# Mutations at an antibody interface with a STAS/SEC14 protein

The target is a STAS/SEC14 domain-containing protein from Oceanicaulis: MPEIGVLRYNITGLETNAETEPGLVNICRRLEAEPQWTGVLFDHSQSQISYTLAEFSERVDYAIKHFPRRVKIAYVFNPQTFVVSARASKLLSSSGIQAQAFPNAKDALDYLVSTENWVRRA

The starting antibody Fv, numbered sequentially along each chain, is: VH: EVQLVQSGAEVKKPGSSVKVSCKASGYTFTNNYIHWVRQAPGQGLEWIGEINPENGQTNYNQKFKDRATLTVDKSTSTAYMELSSLRSEDTAVYYCARLFVDTEEMRLYTIWGQGTLVTVSS VL: DIQMTQSPSSVSASVGDRVTITCKASQGILDAVAWYQQKPGKSPKLLIYAADNRQSGVPSRFSDSGSGTDFTLTISSLQPEDFATYFCQQLLNGQTTFGGGTKVEIK

Backbone model:
């Protein structure tokens, strides 16, 4: 979605750490090299998650260290990915990265392209 | 109102198959996974598997992988669980269930079917 | 597979007692645990999930705690309507599993 400065990642099926960890590293390198990207959308609406607490923590810590502060992060969840997506967005937000979790892509994209603070739909 | 209504009780002989239906109403059927869980008399809950109604993707408990088949019919908003090569230890109440997220409260909740008793006896 | 080991299998208690039920996951699951109540002949009912996300209408005497592998459900002052079987469930992945259950009975 280059016209709005958003990288969108549609994840399907069972998510394992082996499948997603290399992608996160590549995403961070791309964001450093290509400053036009101001938002990242992780769409987990069609996936399941299968990684440990240690793997989850490692992914969050990597994002906190390497994601540029100019970049907003949005997660799109389904009921099975809701708990993990909500936890990830809260940890990232507590560390100064703009991040939120949404039930649909429309609200996520509105958040990512907004220049103002988004009030979470609750 | 969101509802999951299951087919009626069945009595089966060892070696036969059973197909339990779960009709969904009050929500968009294809939006998320339907889970199947069973409970033998006086016992705990045992997860059989899940199906994504949008694309038919399934995940099975390894114990049931060779005997259970989960399917959906989008036109009738109905999920099916078929268990083959029945044995007496398959006597149980079979439930379908779905997770939801209440987007106003950002809260997970569950809806369960009423259960279907399957009795396997000679 | 993430195995959920639940204890005790049963508890005899009186109205007003404090009841504690534990679940242990075979590997770390964050705080991704759910607790269900099931009465005889009924479907399970979600009570609490993921660190104090209590369902609408669930009394404040129900609380949960824990993260990683060790989780507890506590009923601070048992009421007559709380005599039921309780289950934990991991919510981390699609190979979801339940604890063996804890039956809370009248003493």
């Amino acid at each position: 979605m280059p016209e709005i400065g958003v990288l969108r990642y549609n994840i399907t099926g069972l998510e394992t750490n082996a499948e997603t960890e290399p992608g996160l590293v590549n995403i961070c390198r791309r964001l450093e090299a290509e400053p036009q990207w101001t938002g990242v959308l992780f769409d987990h609406s069609q996936s399941q998650i299968s990684y440990t607490l240690a793997e989850f923590s490692e992914r969050v810590d990597y994002a906190i260290k390497h994601f540029p502060r100019r970049v907003k992060i949005a997660y799109v969840f389904n009921p099975q990915t809701f708990v993990v997506s909500a936890r990830a967005s809260k940890l990232l937000s507590s560390s100064g990265i703009q991040a939120q979790a949404f039930p649909n892509a429309k609200d996520a994209l509105d958040y990512l392209v907004s220049t103002e603070n988004w009030v979470r739909r609750a | 109102e969101v509802q999951l209504v299951q087919s009626g009780a069945e009595v089966k002989k060892p070696g036969s198959s059973v197909k339990v239906s779960c009709k969904a109403s009050g929500y968009t059927f294809t939006n998320n996974y339907i889970h199947w869980v069973r409970q033998a008399p006086g016992q705990g809950l045992e997860w059989i598997g899940e199906i994504n109604p949008e694309n038919g993707q399934t995940n099975y408990n390894q114990k049931f992988k060779d005997r259970a088949t989960l399917t959906v019919d989008k036109s009738t908003s109905t999920a099916y669980m078929e268990l083959s090569s029945l044995r007496s230890e398959d006597t149980a109440v079979y439930y379908c269930a779905r997770l939801f997220v209440d987007t106003e409260e950002m809260r997970l909740y569950t809806i369960w079917g009423q259960g279907t008793l399957v009795t396997v006896s000679s | 597979d993430i195995q959920m080991t639940q204890s005790p299998s049963s508890v005899s208690a009186s109205v007003g007692d404090r009841v504690t039920i534990t679940c242990k996951a075979s590997q770390g699951i964050l705080d991704a645990v759910a607790w269900y109540q099931q009465k005889p002949g009924k479907s399970p009912k979600l009570l609490i999930y993921a660190a104090d996300n209590r369902q609408s209408g669930v009394p404040s005497r129900f609380s949960d705690s824990g993260s990683g592998t060790d989780f507890t459900l506590t009923i601070s002052s048992l009421q007559p309507e709380d005599f039921a079987t309780y289950f934990c469930q991991q919510l981390l992945n699609g190979q979801t599993t339940f604890g063996g259950g804890t039956k809370v009975e009248i003493k």

All structures and effects on binding described here are computational predictions, not measurements.

## CDR-H3, CDR-H2 and the light-chain loops

The first step, heavy Phe100→Tyr, is predicted to leave binding about the same. Either ring only grazes target Pro79, so the added hydroxyl gains no evident partner. Elsewhere, heavy His35 loses its hydrogen bond to target Gln80, and light Asn93 its contact with target Ser50. The starting sequence remains the working design.

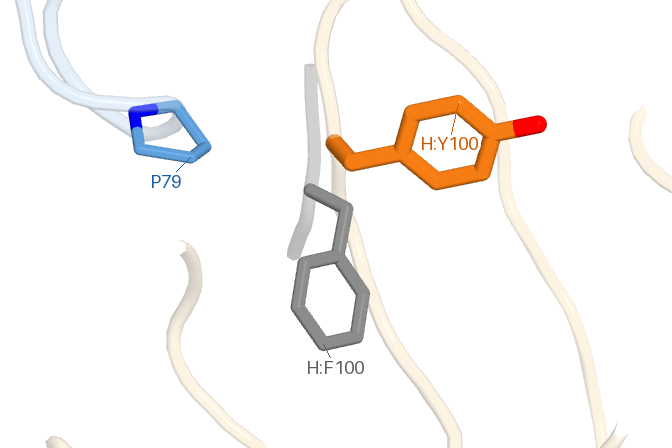
Heavy Phe100→Tyr near target Pro79, with the old side chain in gray, the new one in orange and target residues in blue. Throughout, dashed lines are the polar contacts of just the one model drawn; the text follows the consensus of the predictions, so the two can differ.

With heavy Thr58→Lys + light Leu92→Phe, the antibody is predicted to bind more tightly, and both mutations are kept. Light Leu92 only brushes the target, whereas Phe92 lies against target Tyr51, Thr52, Leu53 and Val84. Heavy position 58 makes no stable contact in either form. The broad aromatic ring plausibly fills this largely nonpolar patch better, although this step does not separate the two mutations.

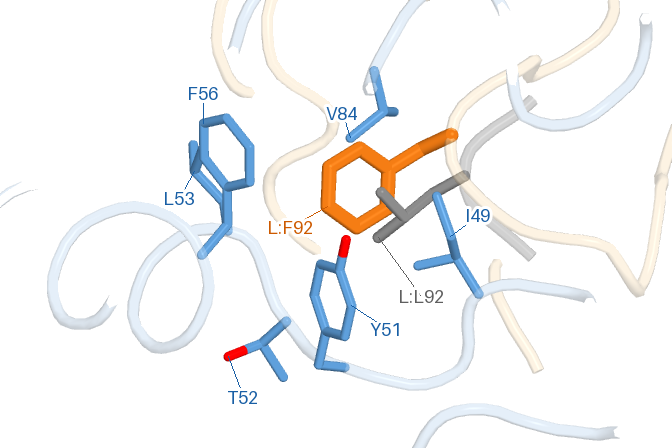
Light Leu92→Phe with target Ile49, Tyr51, Thr52, Leu53, Phe56 and Val84.

Light Leu30→Val + Asn93→Asp + Gly94→Ala is predicted to be severely damaging and is discarded. In the working design, light Leu30 rests on target Leu53, Phe56 and Arg87, while light Asn93 touches target Ile49 and light Gly94 forms a backbone hydrogen bond with it. The mutant cannot be placed reliably on the target, so the loss cannot be traced to one contact or mutation.

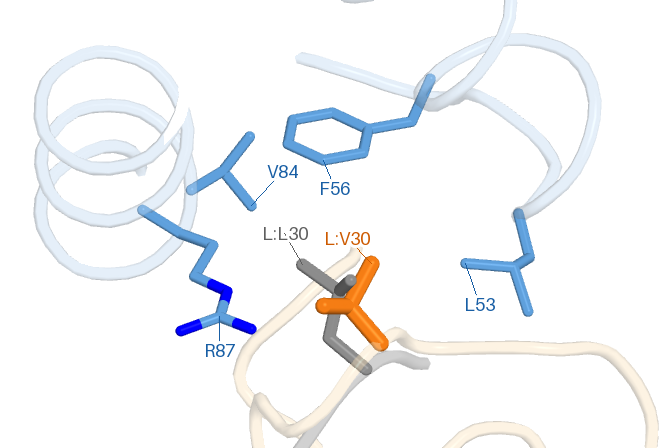
Light Leu30→Val with target Leu53, Phe56, Val84 and Arg87.

The light Gly28→Thr variant is predicted to bind more weakly, so glycine stays. Threonine packs against target Leu53, which glycine hardly reaches, while heavy Asn55 loses a hydrogen bond to target Gln46. One possibility is that a side chain here disturbs the shape or seating of CDR-L1, at a cost greater than the added contact repays.

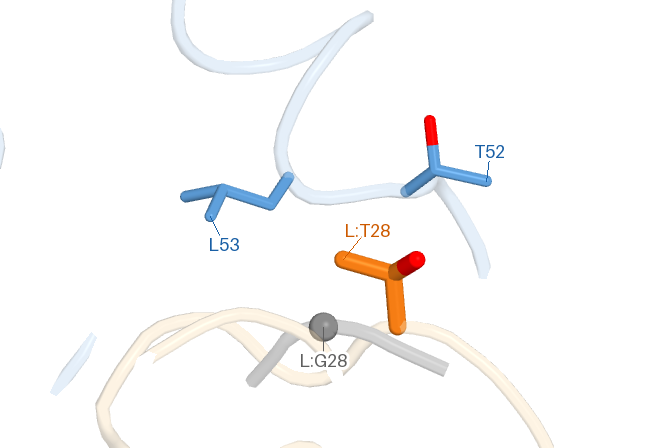
Light Gly28→Thr beside target Thr52 and Leu53.

Heavy Gln57→Arg is predicted to be tolerated, with no clear gain, and is not adopted. Glutamine skims target Gly13 and Gln46. Arginine lies more fully against Gly13, and heavy Glu54 gains a hydrogen bond to target Gln46, but these additions appear to count for little.

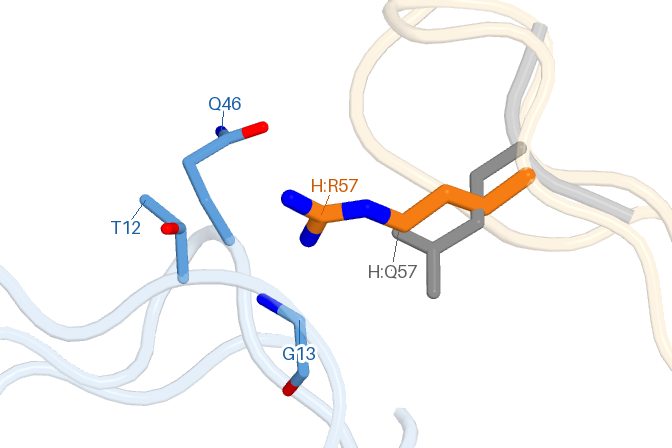
Heavy Gln57→Arg near target Thr12, Gly13 and Gln46, with the old binder laid onto the new pose.

## CDR-L3 and CDR-H3

The next step, light Gly94→Tyr, is predicted to be advantageous and enters the working design. The backbone hydrogen bond with target Ile49 survives, and the new ring adds packing against target Leu14, Gln48 and Ser50. Heavy Tyr33 and Glu50 also gain contact with target Gln48, and heavy Asn59 with target Leu14. Tyrosine seems to fill available space without disturbing the backbone pairing.

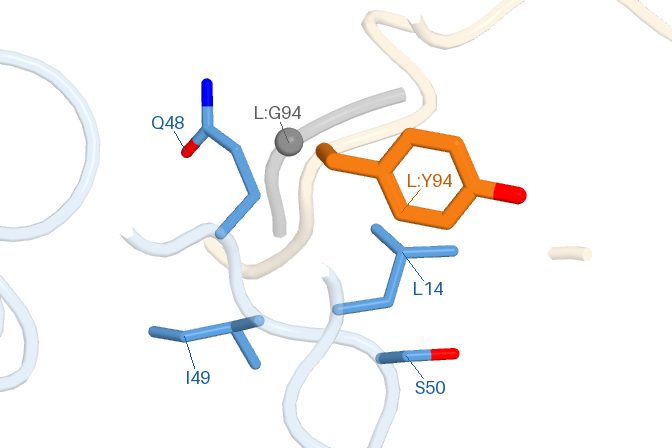
Light Gly94→Tyr with target Leu14, Gln48, Ile49 and Ser50.

Heavy Gln57→Asn + Leu99→Trp gives a variant that is predicted to bind more weakly, and neither mutation is kept. Heavy Leu99 sits against target Pro79 and Gln80, but tryptophan retains only a glancing contact with Pro79. The shorter heavy Asn57 loses a marginal contact with target Gly13. A poor fit of the rigid, bulky indole is a likely cause, though it is not tested alone.

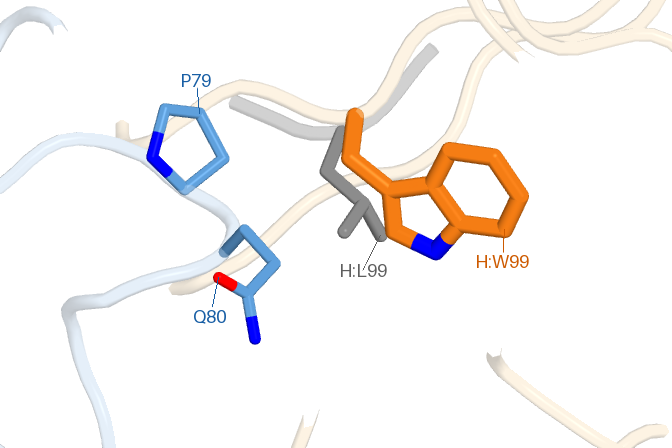
Heavy Leu99→Trp beside target Pro79 and Gln80.

After heavy Thr103→Glu, the antibody is predicted to bind more tightly, and the mutation is carried forward. Glutamate preserves the packing on target Pro103 and adds a hydrogen bond to target Asn104, plus a backbone hydrogen bond to target Arg120. Heavy Gln57 also bonds to the backbone of target Gly13. The longer side chain, tipped with a good hydrogen-bond acceptor, probably reaches a polar partner that threonine cannot.

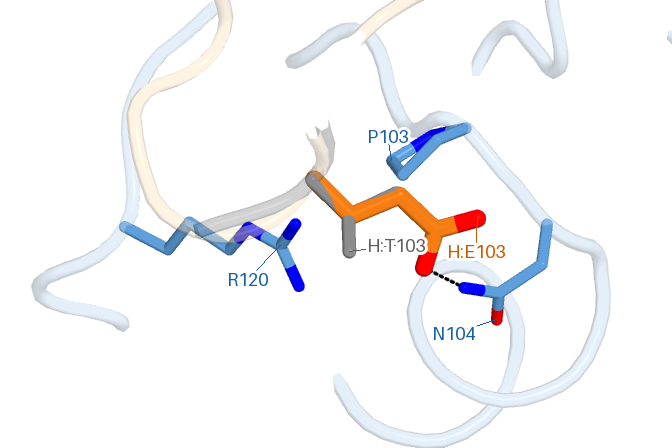
Heavy Thr103→Glu with target Pro103, Asn104 and Arg120.

Light Phe92→Ser is predicted to be highly damaging, and phenylalanine is retained. Packing against target Tyr51, Thr52, Leu53 and Val84 gives way to faint contacts with target Ile49 and Val84. Heavy-chain contacts suffer too, including the bond from Glu103 to target Asn104. This single mutation supports the inference that light position 92 needs a large hydrophobic side chain.

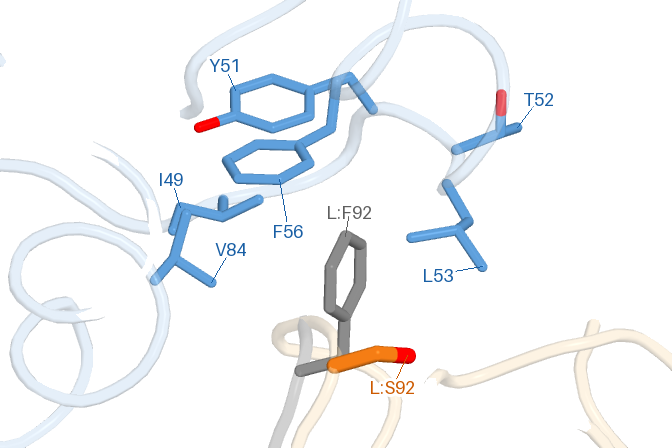
Light Phe92→Ser with target Ile49, Tyr51, Thr52, Leu53, Phe56 and Val84.

At the neighboring position, light Asn93→His is predicted to be advantageous and joins the working design. Asparagine contacts target Ile49, whereas histidine lies against target Ser50, and light Phe92 and Tyr94 now pack on Ile49. Heavy Glu54 gains a hydrogen bond to target Gln46 as heavy Gln57 loses its bond to target Gly13. The benefit may come from a closer fit of the whole loop.

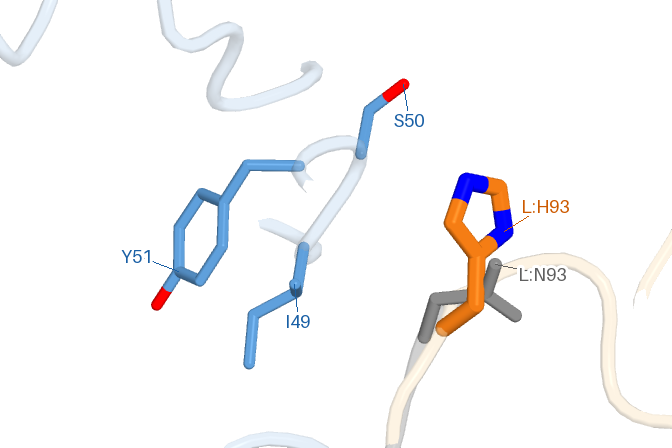
Light Asn93→His beside target Ile49, Ser50 and Tyr51.

## The light-chain loops and the surface around target Gln80

With heavy Asn31→Glu + light Gly28→Phe + light Leu30→Ser, the antibody is predicted to bind far more weakly, and the set is dropped. No reliable arrangement of the complex emerges. Beforehand, heavy Asn31 and light Gly28 scarcely meet the target, while light Leu30 covers target Leu53, Phe56, Val84 and Arg87. Losing that hydrophobic cover and adding bulk at light position 28 are both plausible causes, and the new charge may also contribute.

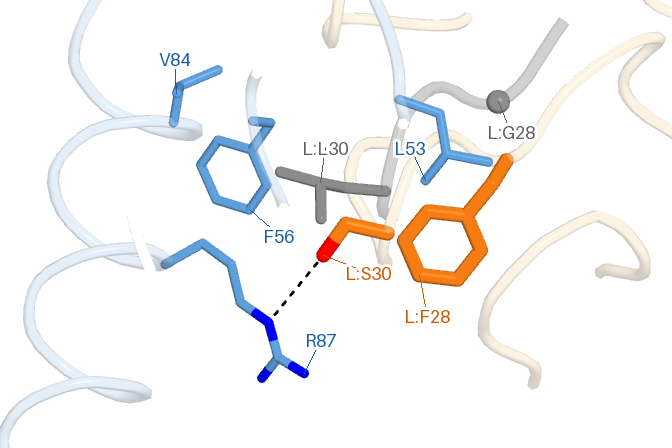
Light Leu30→Ser + Gly28→Phe with target Leu53, Phe56, Val84 and Arg87.

Heavy Leu99→Met is predicted to be tolerated without improving binding, so leucine stays. Both residues pack against target Pro79 and Gln80. Together with the tryptophan variant, this suggests a site suited to a medium-sized, nonaromatic hydrophobic side chain.

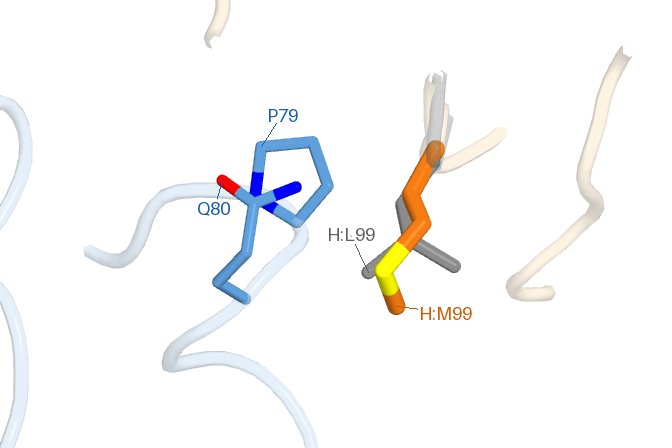
Heavy Leu99→Met beside target Pro79 and Gln80.

Heavy Tyr33→Lys + light Asp31→Gly + light Thr96→Arg is predicted to be advantageous, and all three mutations are kept. Heavy Lys33 preserves contact with target Gln80 but gives up Gln48. Light Arg96 hydrogen-bonds to the backbone of target Gln80, where the shorter threonine had no steady partner. Light Gly31 forfeits a salt bridge to target Arg87, yet light Leu30 gains a backbone hydrogen bond to that residue and trades contact with target Phe56 for Ala88. Light Leu91 also meets target Val83. The light chain may sit better along this helix, but no single mutation can be credited.

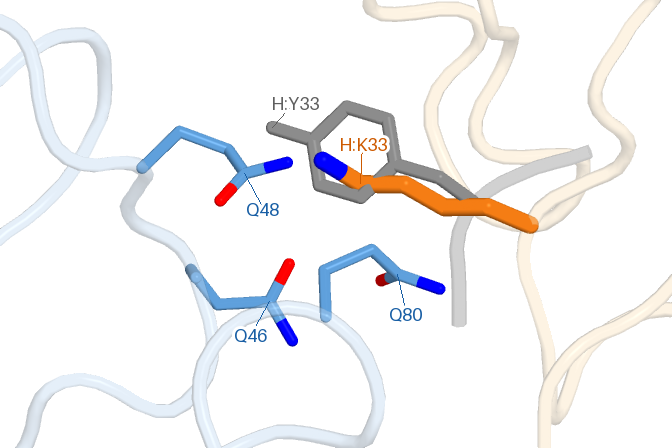
Heavy Tyr33→Lys with target Gln46, Gln48 and Gln80.

The light Gly28→Leu variant is predicted to bind much more weakly and is set aside. Leucine adds packing on target Leu53 and nothing is lost elsewhere, so the contacts do not explain the result. Every variant that replaces this glycine fares worse, which suggests that the loop depends on its small size or backbone freedom.

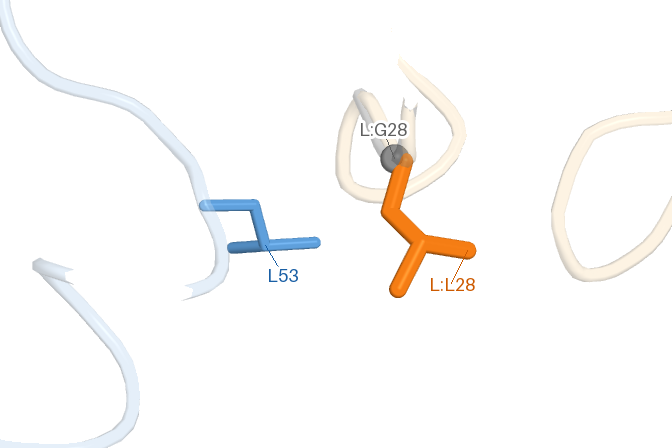
Light Gly28→Leu beside target Leu53.

The reversion light His93→Asn is predicted to be damaging, so histidine remains. Contact shifts from target Ser50 back to Ile49. Although light Arg96 gains packing on target Gln80, heavy Glu50 loses its hydrogen bond to target Gln48, and light Leu30 its contact with target Ala88. The preference for histidine thus holds in two sequence backgrounds.

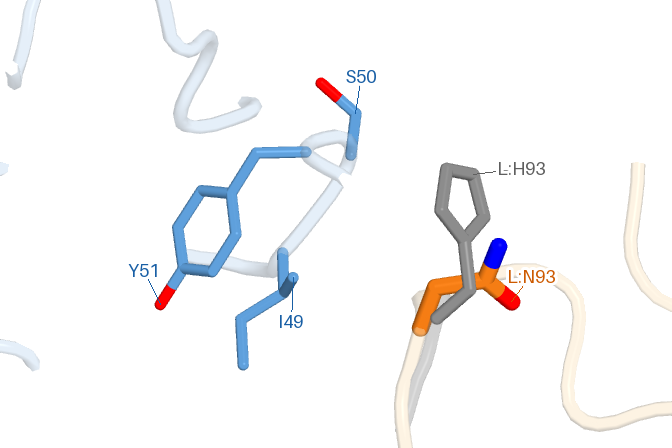
Light His93→Asn beside target Ile49, Ser50 and Tyr51.

## The interface as a whole

The best design carries heavy Tyr33→Lys + Thr58→Lys + Thr103→Glu and light Asp31→Gly + Leu92→Phe + Asn93→His + Gly94→Tyr + Thr96→Arg. It is predicted to bind far more tightly than the starting antibody, with a confidently modelled interface.

Its sequence is: VH: EVQLVQSGAEVKKPGSSVKVSCKASGYTFTNNKIHWVRQAPGQGLEWIGEINPENGQKNYNQKFKDRATLTVDKSTSTAYMELSSLRSEDTAVYYCARLFVDEEEMRLYTIWGQGTLVTVSS VL: DIQMTQSPSSVSASVGDRVTITCKASQGILGAVAWYQQKPGKSPKLLIYAADNRQSGVPSRFSDSGSGTDFTLTISSLQPEDFATYFCQQLFHYQRTFGGGTKVEIK

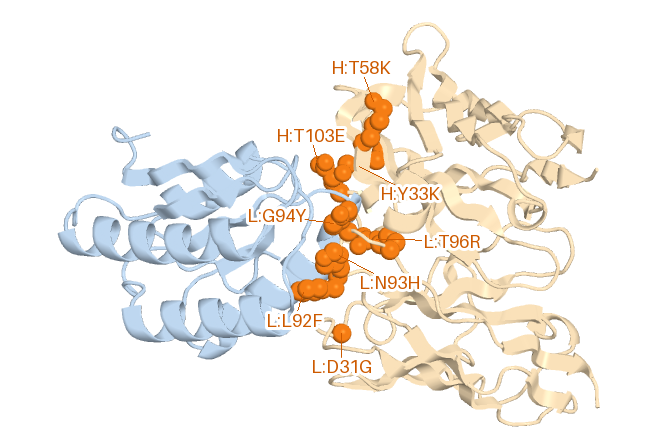
The final complex, with the target in pale blue, the binder in pale orange and side chains that differ from the start as orange spheres.

The predictions favor an aromatic CDR-L3 along target residues 48–53. Light Phe92 covers the patch around target Tyr51, Leu53 and Val84, and light His93 meets target Ser50. Light Tyr94 reaches target Leu14 while keeping its backbone bond to target Ile49. In CDR-L1, they favor keeping Gly28, along with a hydrophobic Leu30 against target Leu53 and Arg87.

On the heavy chain, the favored design places aliphatic side chains at positions 99, 101, 106 and 108, near target Phe77, Pro79 and Phe82. Polar residues supply the hydrogen bonds: heavy His35 and light Arg96 to target Gln80, and heavy Glu50, Asn52 and Glu103 to target Gln48, Gln46 and Asn104, respectively.

The predictions argue against replacing light Gly28, putting a small polar residue at light position 92, or restoring light Asn93. Shortening light Leu30 and placing tryptophan at heavy position 99 also look unfavorable, though that evidence comes only from combined mutations.